# Mutations in a nanobody designed against an archaeal DUF192 protein

The target is a DUF192 domain-containing protein from Archaea.

Target sequence: MIQNKTKNKILTDESKLLSNPWEQSKGLMFSKKKGDYGLIFDFGKERQVSLHMFFVFYSIDVLFLDSNKKVVDMKQGFKPFTTYTAKKRVKYVLELPNKVISLTNTSLGDLISIK

Starting nanobody, numbered sequentially rather than by an antibody scheme: QVKLQESGGGLVQPGGSLRLSCASSVPLSSITAMGWYRQAPGKQRELVAGIDSSGKTMYADSVKGRFTISRDDAKNTVFLQMNSLTTEDTAVYYCNAITFENGKWRNYWGQGTQVTVSS

Predicted starting complex, target first:
């Protein structure tokens, strides 16, 4: 479960942790997922992160978290065949269903719980 | 630097077949995934089919069972076999490749090849 503690809102009920480089390189690529689960990328330390949406059929929302799980960057409506580079160095990336950020009023500075 | 060269487009009657080719200037083993997108007049570019470095494939629902993507590593080429074509398949078809280089994703497109299905 991924929760916005600051807003007291559930972002997703189901989640999958991707902590090794192989899982992280695959991400959503070649997936037709329509479920309400999130992907959690844990890079082990804060670093520059670049994402892509090639070979993905649907848009997503993305949260970028520092080592304290604070939201330091966001990408709403991340569309197929585009790329995005986080504006800050981050330890976690959350790939969430489309519109979750707007529906939960998630904002920069919010604290996220990953359980 | 990856350069992609498409070929095999053309005019075909409904029910016909075409095979598209996309030659890569680099070994396919250095490419994370390749595939085909298409863009019909007045529509947004859409994913058609993809194949990754392990040989795993994917297809848009609209082309499943009719289109087959394949790769030939010795020729540095990805193919799209298109069978049972309909007028809805008329579009410019673009080859696409993605690589992960120096910590960043890179994206390469071919020039496109026209496929026209009409009687």
């Amino acid at each position: 479960m991924i929760q916005n503690k600051t807003k007291n809102k559930i972002l997703t009920d189901e989640s999958k942790l991707l902590s090794n480089p192989w899982e992280q390189s695959k991400g959503l690529m070649f997936s037709k997922k329509k479920g309400d689960y999130g992907l959690i990328f844990d890079f082990g330390k804060e670093r520059q992160v670049s994402l892509h949406m090639f070979f993905v059929f649907y848009s997503i929302d993305v949260l970028f978290l520092d080592s304290n799980k604070k939201v330091v960057d966001m990408k709403q409506g991340f569309k197929p065949f585009t790329t995005y580079t986080a504006k800050k160095r981050v330890k976690y990336v959350l790939e969430l269903p489309n519109k979750v950020i707007s529906l939960t009023n998630t904002s920069l500075g919010d604290l996220i719980s990953i359980k | 630097q990856v350069k992609l060269q498409e070929s095999g487009g053309g005019l075909v009657q409904p029910g016909g077949s075409l095979r598209l080719s996309c030659a890569s200037s680099v070994p396919l083993s250095s490419i994370t995934a390749m595939g085909w997108y298409r863009q019909a007049p007045g529509k947004q570019r859409e994913l058609v089919a993809g194949i990754d470095s392990s040989g795993k494939t994917m297809y848009a629902d609209s082309v499943k069972g009719r289109f087959t993507i394949s790769r030939d590593d010795a020729k540095n080429t990805v193919f799209l076999q298109m069978n049972s074509l309909t007028t809805e398949d008329t579009a410019v078809y673009y080859c696409n490749a993605i690589t992960f280089e120096n910590g960043k994703w890179r994206n390469y497109w071919g020039q496109g090849t026209q496929v026209t299905v009409s009687s």

All structures and effects on binding come from structure prediction, so they are plausible estimates and not measurements.

## Round 1: S53R/F100L

S53R/F100L leaves predicted affinity about the same. In CDR2, S53 has no stable contact with the target, and the longer arginine only grazes target W22. Position 100 in CDR3 makes no lasting contact as either phenylalanine or leucine. The starting design remains the parent sequence.

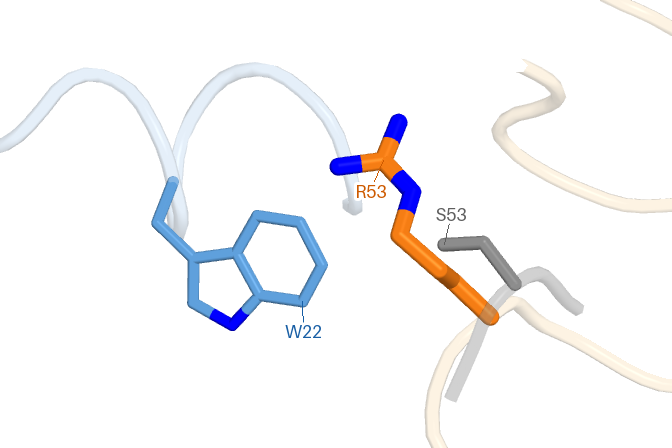
S53R is shown near target W22, with the old side chain in gray, the new one in orange and the target in blue. These views use one predicted model apiece and draw its polar contacts as dashes; the discussion ignores those that don't recur across predictions.

## Round 2: N96W/N107D

With N96W/N107D, computed binding goes down. Both CDR3 asparagines rest against target F54 in the parent sequence, whereas the variant cannot be placed reliably on the target. Tryptophan may be too bulky here, or aspartate may put a charge too near the aromatic ring. Neither mutation is kept.

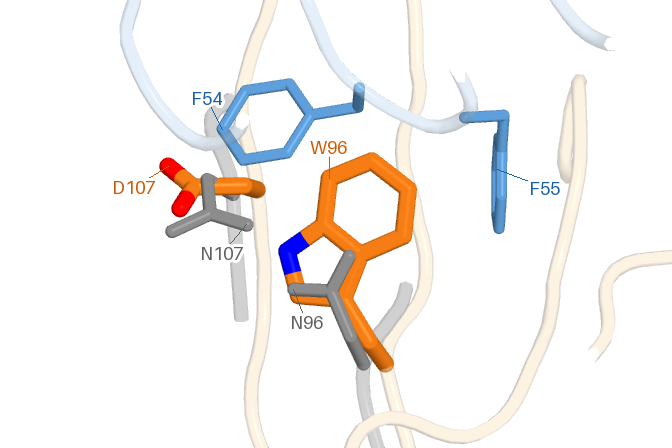
N96W/N107D is shown with target F54 and F55.

## Round 3: G35S/M58L

G35S/M58L is computed to be unfavorable and is dropped. G35 in CDR1 lies at the edge of target F55, while M58 in CDR2 sits against a cluster formed by target F30, F55 and F57. The variant has no dependable binding geometry, so its contacts cannot show which mutation is responsible.

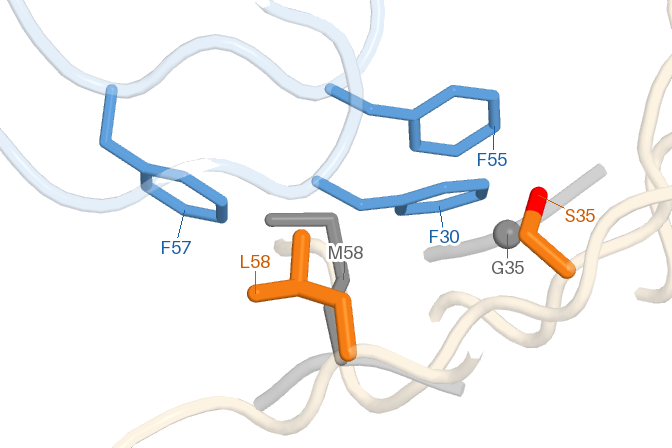
G35S/M58L appears beside target F30, F55 and F57.

## Round 4: M58K/N107H

Predicted affinity decreases with M58K/N107H, and the parent sequence stands. Lysine brings a charge to where methionine meets the target's phenylalanine cluster, and histidine replaces the asparagine against target F54. Burying that charge could be costly, although the variant's placement is too uncertain to confirm this.

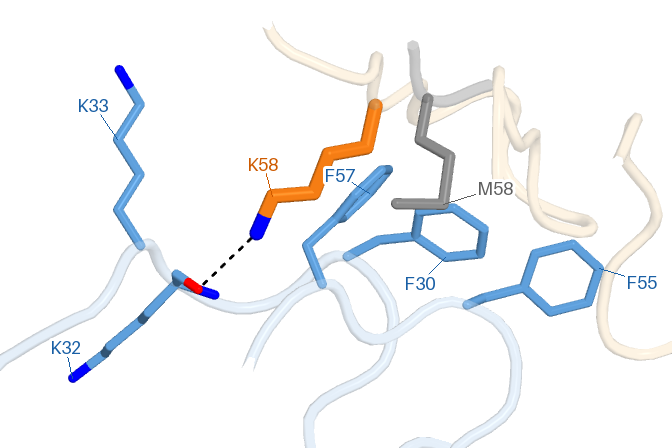
M58K is shown with target F30, K32, K33, F55 and F57.

## Round 5: G50S/I51V

The modelled interface deteriorates with G50S/I51V, which is discarded. In the parent CDR2, G50 lightly touches target F30 and F55, and I51 just reaches target F30. No trustworthy pose emerges for the variant. Glycine may leave room for the target's rings that even a serine would intrude on.

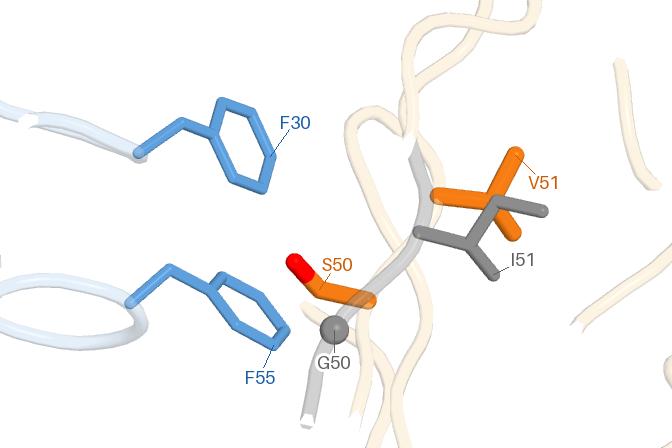
G50S/I51V is drawn with target F30 and F55.

## Round 6: G50K/K56M

G50K/K56M lowers computed binding and is not retained. It puts a long, charged side chain at the glycine beside target F30 and F55, and replaces the lysine lying against target F30. The new contacts are uncertain. Crowding at position 50 would fit both serine and lysine, but neither is tested alone.

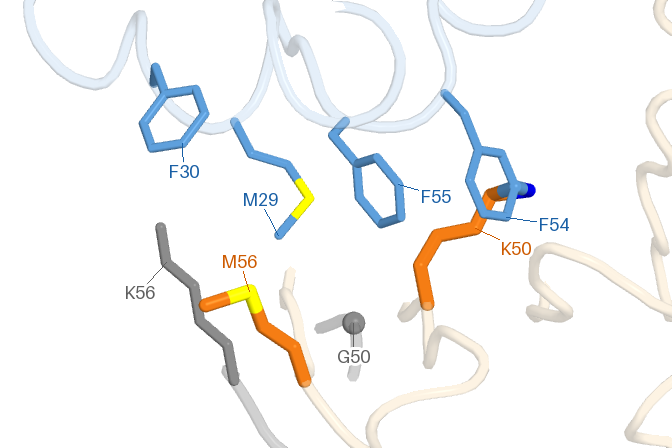
G50K/K56M is shown with target M29, F30, F54 and F55.

## Round 7: D52V/N96R

For D52V/N96R, predicted affinity decreases, leaving the parent sequence in place. Binder D52 forms a salt bridge with target K26 and leans on target F30. Valine cannot make that bridge, and arginine at position 96 brings charge toward target F54. Either could matter, as the variant finds no well-defined pose.

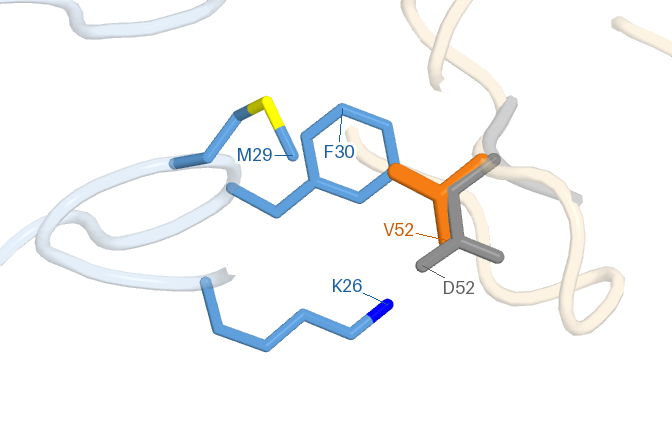
D52V is overlaid on the parent pose, with target K26, M29 and F30.

## Round 8: T32A/W105Y/N107D

T32A/W105Y/N107D is computed to be unfavorable and is set aside. In the parent sequence, T32 skims target M29, W105 covers target L51 and H52, and N107 meets target F54. The variant's binding mode is unresolved. N107D has now appeared in two unfavorable combinations, which suggests, without proving, that aspartate is poorly suited beside target F54.

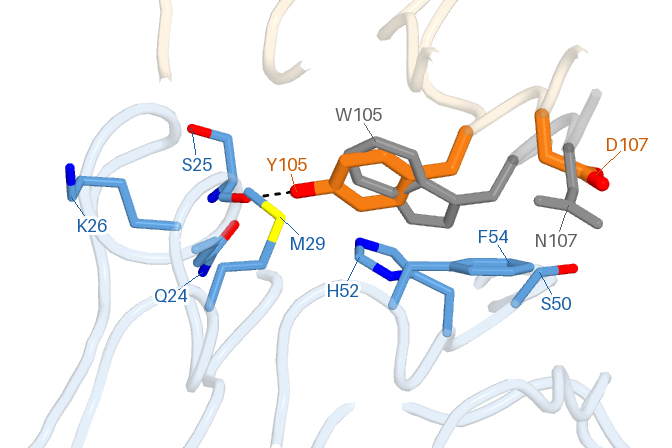
W105Y/N107D is shown with target residues including S25, M29, H52 and F54.

## Round 9: M34F/D52S/M58L

Computed binding goes down with M34F/D52S/M58L, so the parent sequence is unchanged. Binder M34 has only marginal contact with target F55, D52 pairs with target K26, and M58 lies on the phenylalanine cluster. Added bulk at position 34 or lost charge at 52 might contribute, but without a reliable pose the cause stays open.

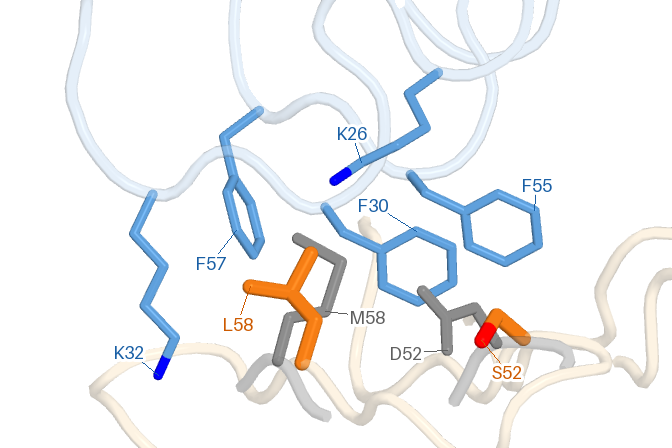
D52S/M58L appears with target K26, F30, K32, F55 and F57.

## Round 10: D52Y/I98M/W105S

With D52Y/I98M/W105S, the modelled interface deteriorates and the variant is rejected. The mutations remove the charge facing target K26, reshape the side chain against target H52, F54 and F55, and take the large ring away from target L51 and H52. The prediction does not establish what replaces these contacts.

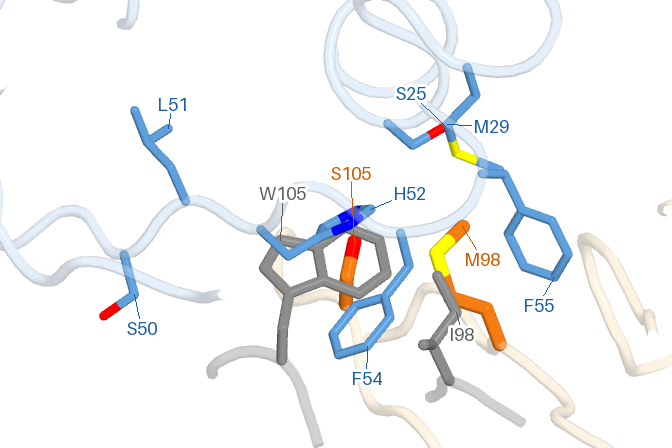
I98M/W105S is shown with target residues including L51, H52, F54 and F55.

## Round 11: I51V/M58L/W105E

I51V/M58L/W105E increases predicted affinity greatly and becomes the parent sequence. V51 still only brushes target F30, and L58 keeps methionine's contacts with target F30, F55 and F57. The clearest change is at position 105, where tryptophan's packing against target L51 and H52 gives way to hydrogen bonds from glutamate to target S25 and H52.

Elsewhere, binder K56 gains a hydrogen bond to the backbone of target F30, N96 meets target F55, and F100 reaches target P21. The salt bridge from D52 to target K26 is lost.

A carboxylate suits the hydroxyl and imidazole of this polar patch, making W105E a plausible contributor, though it is not isolated. I51V and M58L are evidently tolerated here despite their presence in earlier unfavorable combinations.

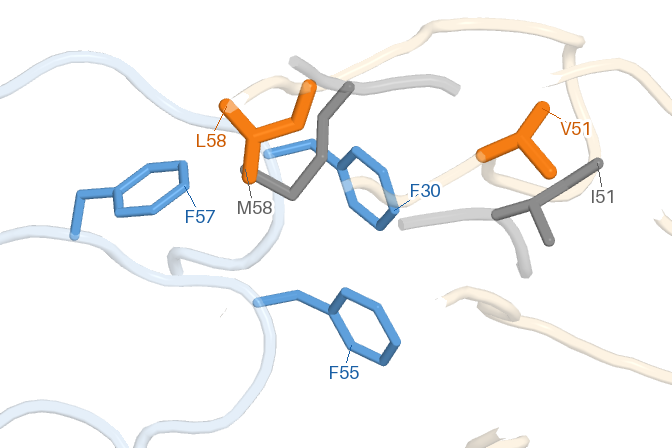
I51V/M58L is drawn with target F30, F55 and F57.

## Round 12: K56D/F100S

K56D/F100S reduces computed binding relative to the new parent sequence and is dropped. D56 forms a salt bridge with target K26 but gives up lysine's packing and backbone hydrogen bond at target F30. Where F100 lies against target P21, W22 and S25, serine barely reaches the last of these.

Binder D52 also regains its bridge to target K26, and T32 gains a hydrogen bond to target S25. The new polar contacts apparently do not compensate for what is lost.

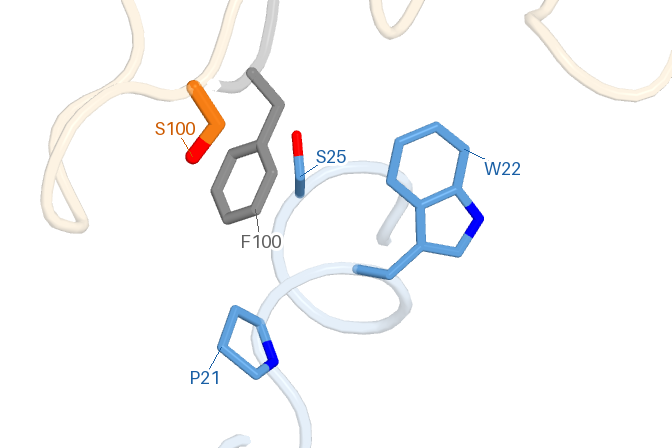
F100S is shown beside target P21, W22 and S25.

## Round 13: N96M/F100L

The modelled interface improves with N96M/F100L, and both mutations are carried forward. N96 contacts target F55, whereas methionine spans target F54 and F55, plausibly because a flexible nonpolar chain fits these rings better than a short amide.

L100 holds on to target P21 and W22 but no longer lies against target S25. In addition, binder T32 settles against target W22 and I98 against target M29. The gain cannot be assigned to either mutation alone.

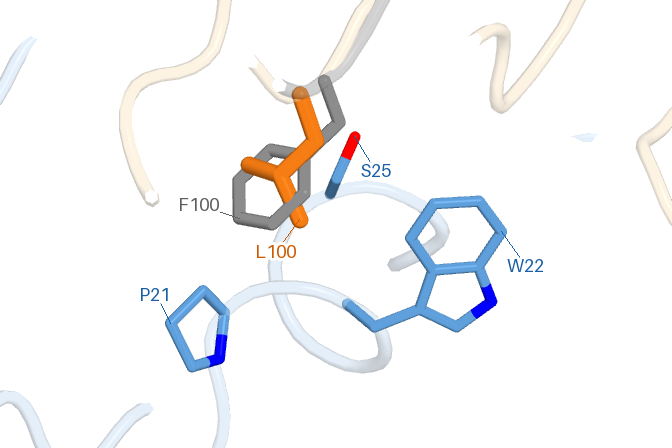
F100L is shown with target P21, W22 and S25.

## Round 14: T32V/M96R

Predicted affinity decreases sharply with T32V/M96R, which is not kept. Valine cannot make the hydrogen bond from T32 to target S25, and arginine replaces the methionine on target F54 and F55. The variant has no credible placement. Both combinations containing R96 fare poorly, consistent with a penalty for charge at this hydrophobic site.

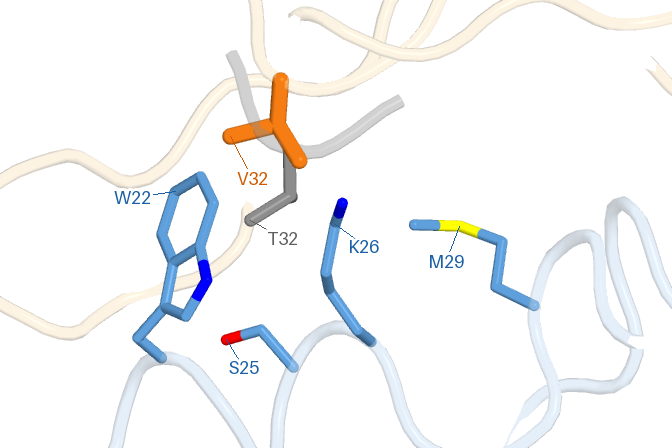
T32V appears with target W22, S25, K26 and M29.

## Round 15: M96L/G103Q/E105G

M96L/G103Q/E105G is computed to be strongly unfavorable, and the parent sequence stays. Glycine removes the side chain that hydrogen-bonds to target S25 and H52. Glutamine adds bulk where G103 grazes target P21, and leucine changes the shape presented to target F54 and F55. Losing the hydrogen bonds is a reasonable explanation, but the pose is uncertain and any of the three could contribute.

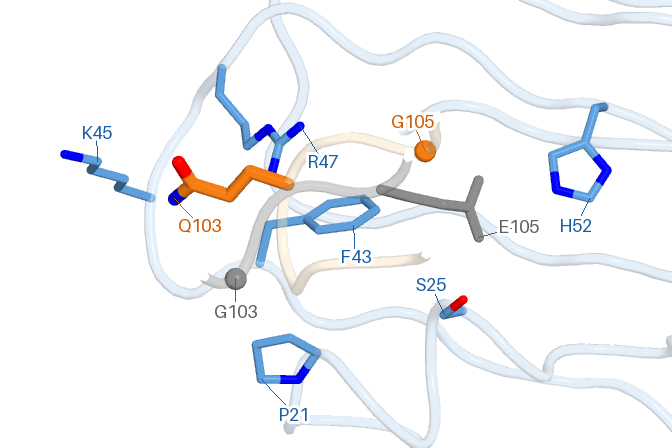
G103Q/E105G is overlaid on the parent pose, with target residues including P21, S25 and H52.

## Round 16: I98T/L100I

With I98T/L100I, computed binding goes down and the pair is discarded. I98 nestles against target M29, F54 and F55, while the smaller, more polar threonine only brushes target M29 and F55. I100 retains target P21 and W22 and adds target S25, and E105 gains packing against target H52. The loss at position 98 is therefore the likelier cause.

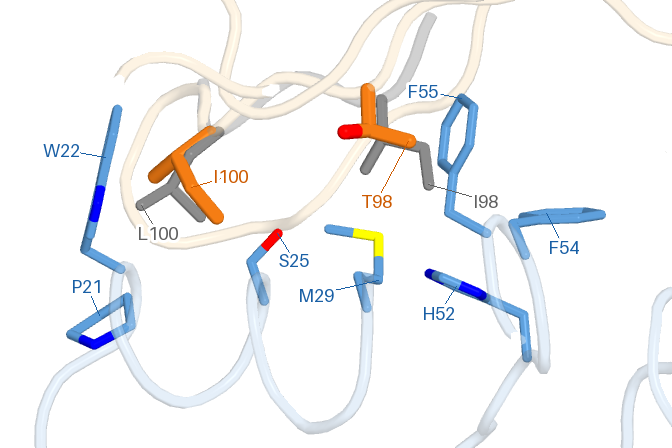
I98T/L100I is shown with target residues including P21, W22, M29, F54 and F55.

## Round 17: K56I/L100V

K56I/L100V is computed to be roughly neutral and is not adopted. V100 preserves leucine's contacts with target P21 and W22. I56 loses the hydrogen bond to the backbone of target F30 and most of the packing there, which suggests that lysine's contacts are dispensable in this setting.

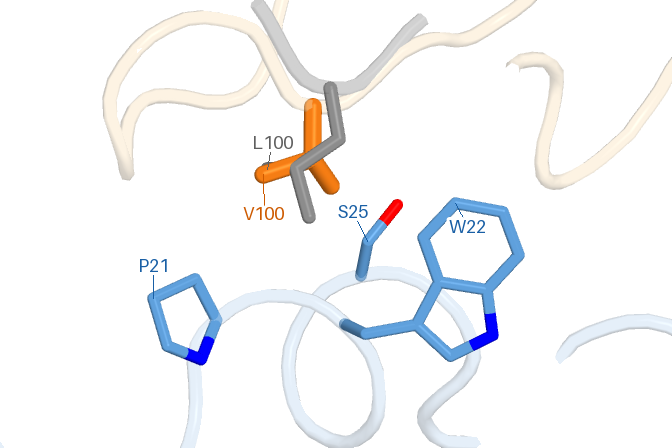
L100V is drawn beside target P21, W22 and S25.

## Round 18: T32V/S53R

Predicted affinity increases with T32V/S53R, and both mutations are kept. T32 rests on target W22 and hydrogen-bonds to target S25. The similarly sized valine gives up that bond and lies along the target helix at W22, S25 and K26. R53 contacts target W22, as serine does in the parent sequence, while E105 loses its packing against target S25 but keeps the hydrogen bond.

Valine may fit the helix face better, and arginine may offer the tryptophan ring more surface, but their effects are not separated. The result also points to M96R as the likelier liability in round 14.

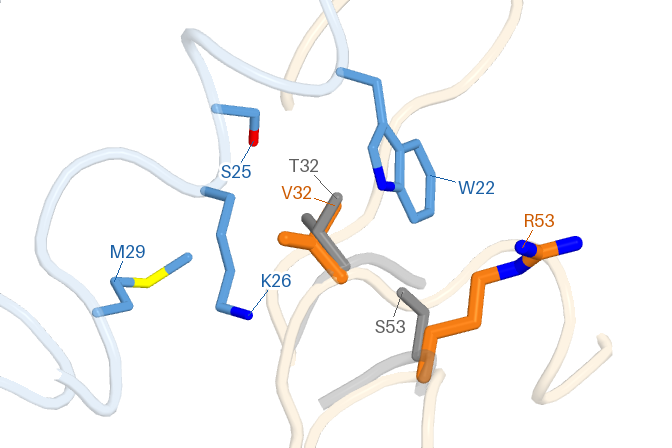
T32V/S53R is shown with target W22, S25, K26 and M29.

## The resulting design and the target's preferences

The best design overall carries T32V/I51V/S53R/M58L/N96M/F100L/W105E, accumulated in rounds 11, 13 and 18. Its computed binding is far better than that of the starting nanobody, and its interface is predicted with confidence.

Final sequence: QVKLQESGGGLVQPGGSLRLSCASSVPLSSIVAMGWYRQAPGKQRELVAGVDRSGKTLYADSVKGRFTISRDDAKNTVFLQMNSLTTEDTAVYYCMAITLENGKERNYWGQGTQVTVSS

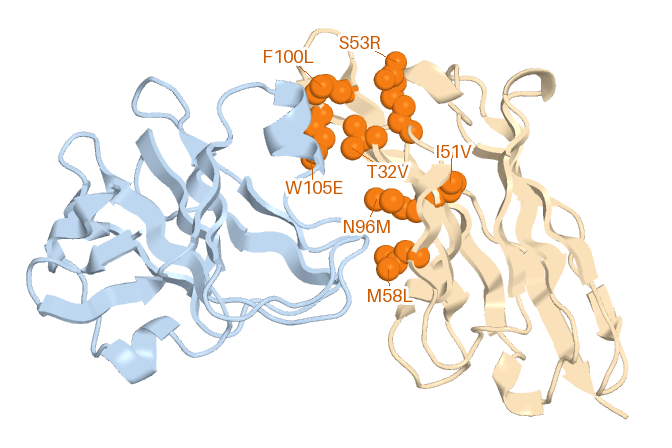
The whole final complex is shown with the target in pale blue, the binder in pale orange and the side chains that differ from the start as orange spheres.

The predictions favor mainly nonpolar cover for the target's loop residues M29, F30, F54, F55 and F57. Binder A33, L47, L58, M96 and I98 supply it. Framework residues Y37, R45 and W109 extend the surface to target F81, and Y37 also hydrogen-bonds to the backbone of target F55.

Along the target helix, the favored binder has valine at position 32, arginine at 53 beside target W22, and a hydrophobic residue at 100, where leucine and valine both appear acceptable. Its polar contacts are specific: E105 bonds to target S25 and H52, D52 pairs with target K26, and K56 bonds to the backbone of target F30. The last two seem less critical, since each is absent from a variant with equal or higher predicted affinity than its parent.

Because every round combines mutations, what to avoid is an inference. The predictions lean against positive charge at binder positions 58 and 96, tryptophan at 96, aspartate at 107, and replacing G50 or D52. They also disfavor small polar residues at 98 or 100, and removing the glutamate side chain at 105.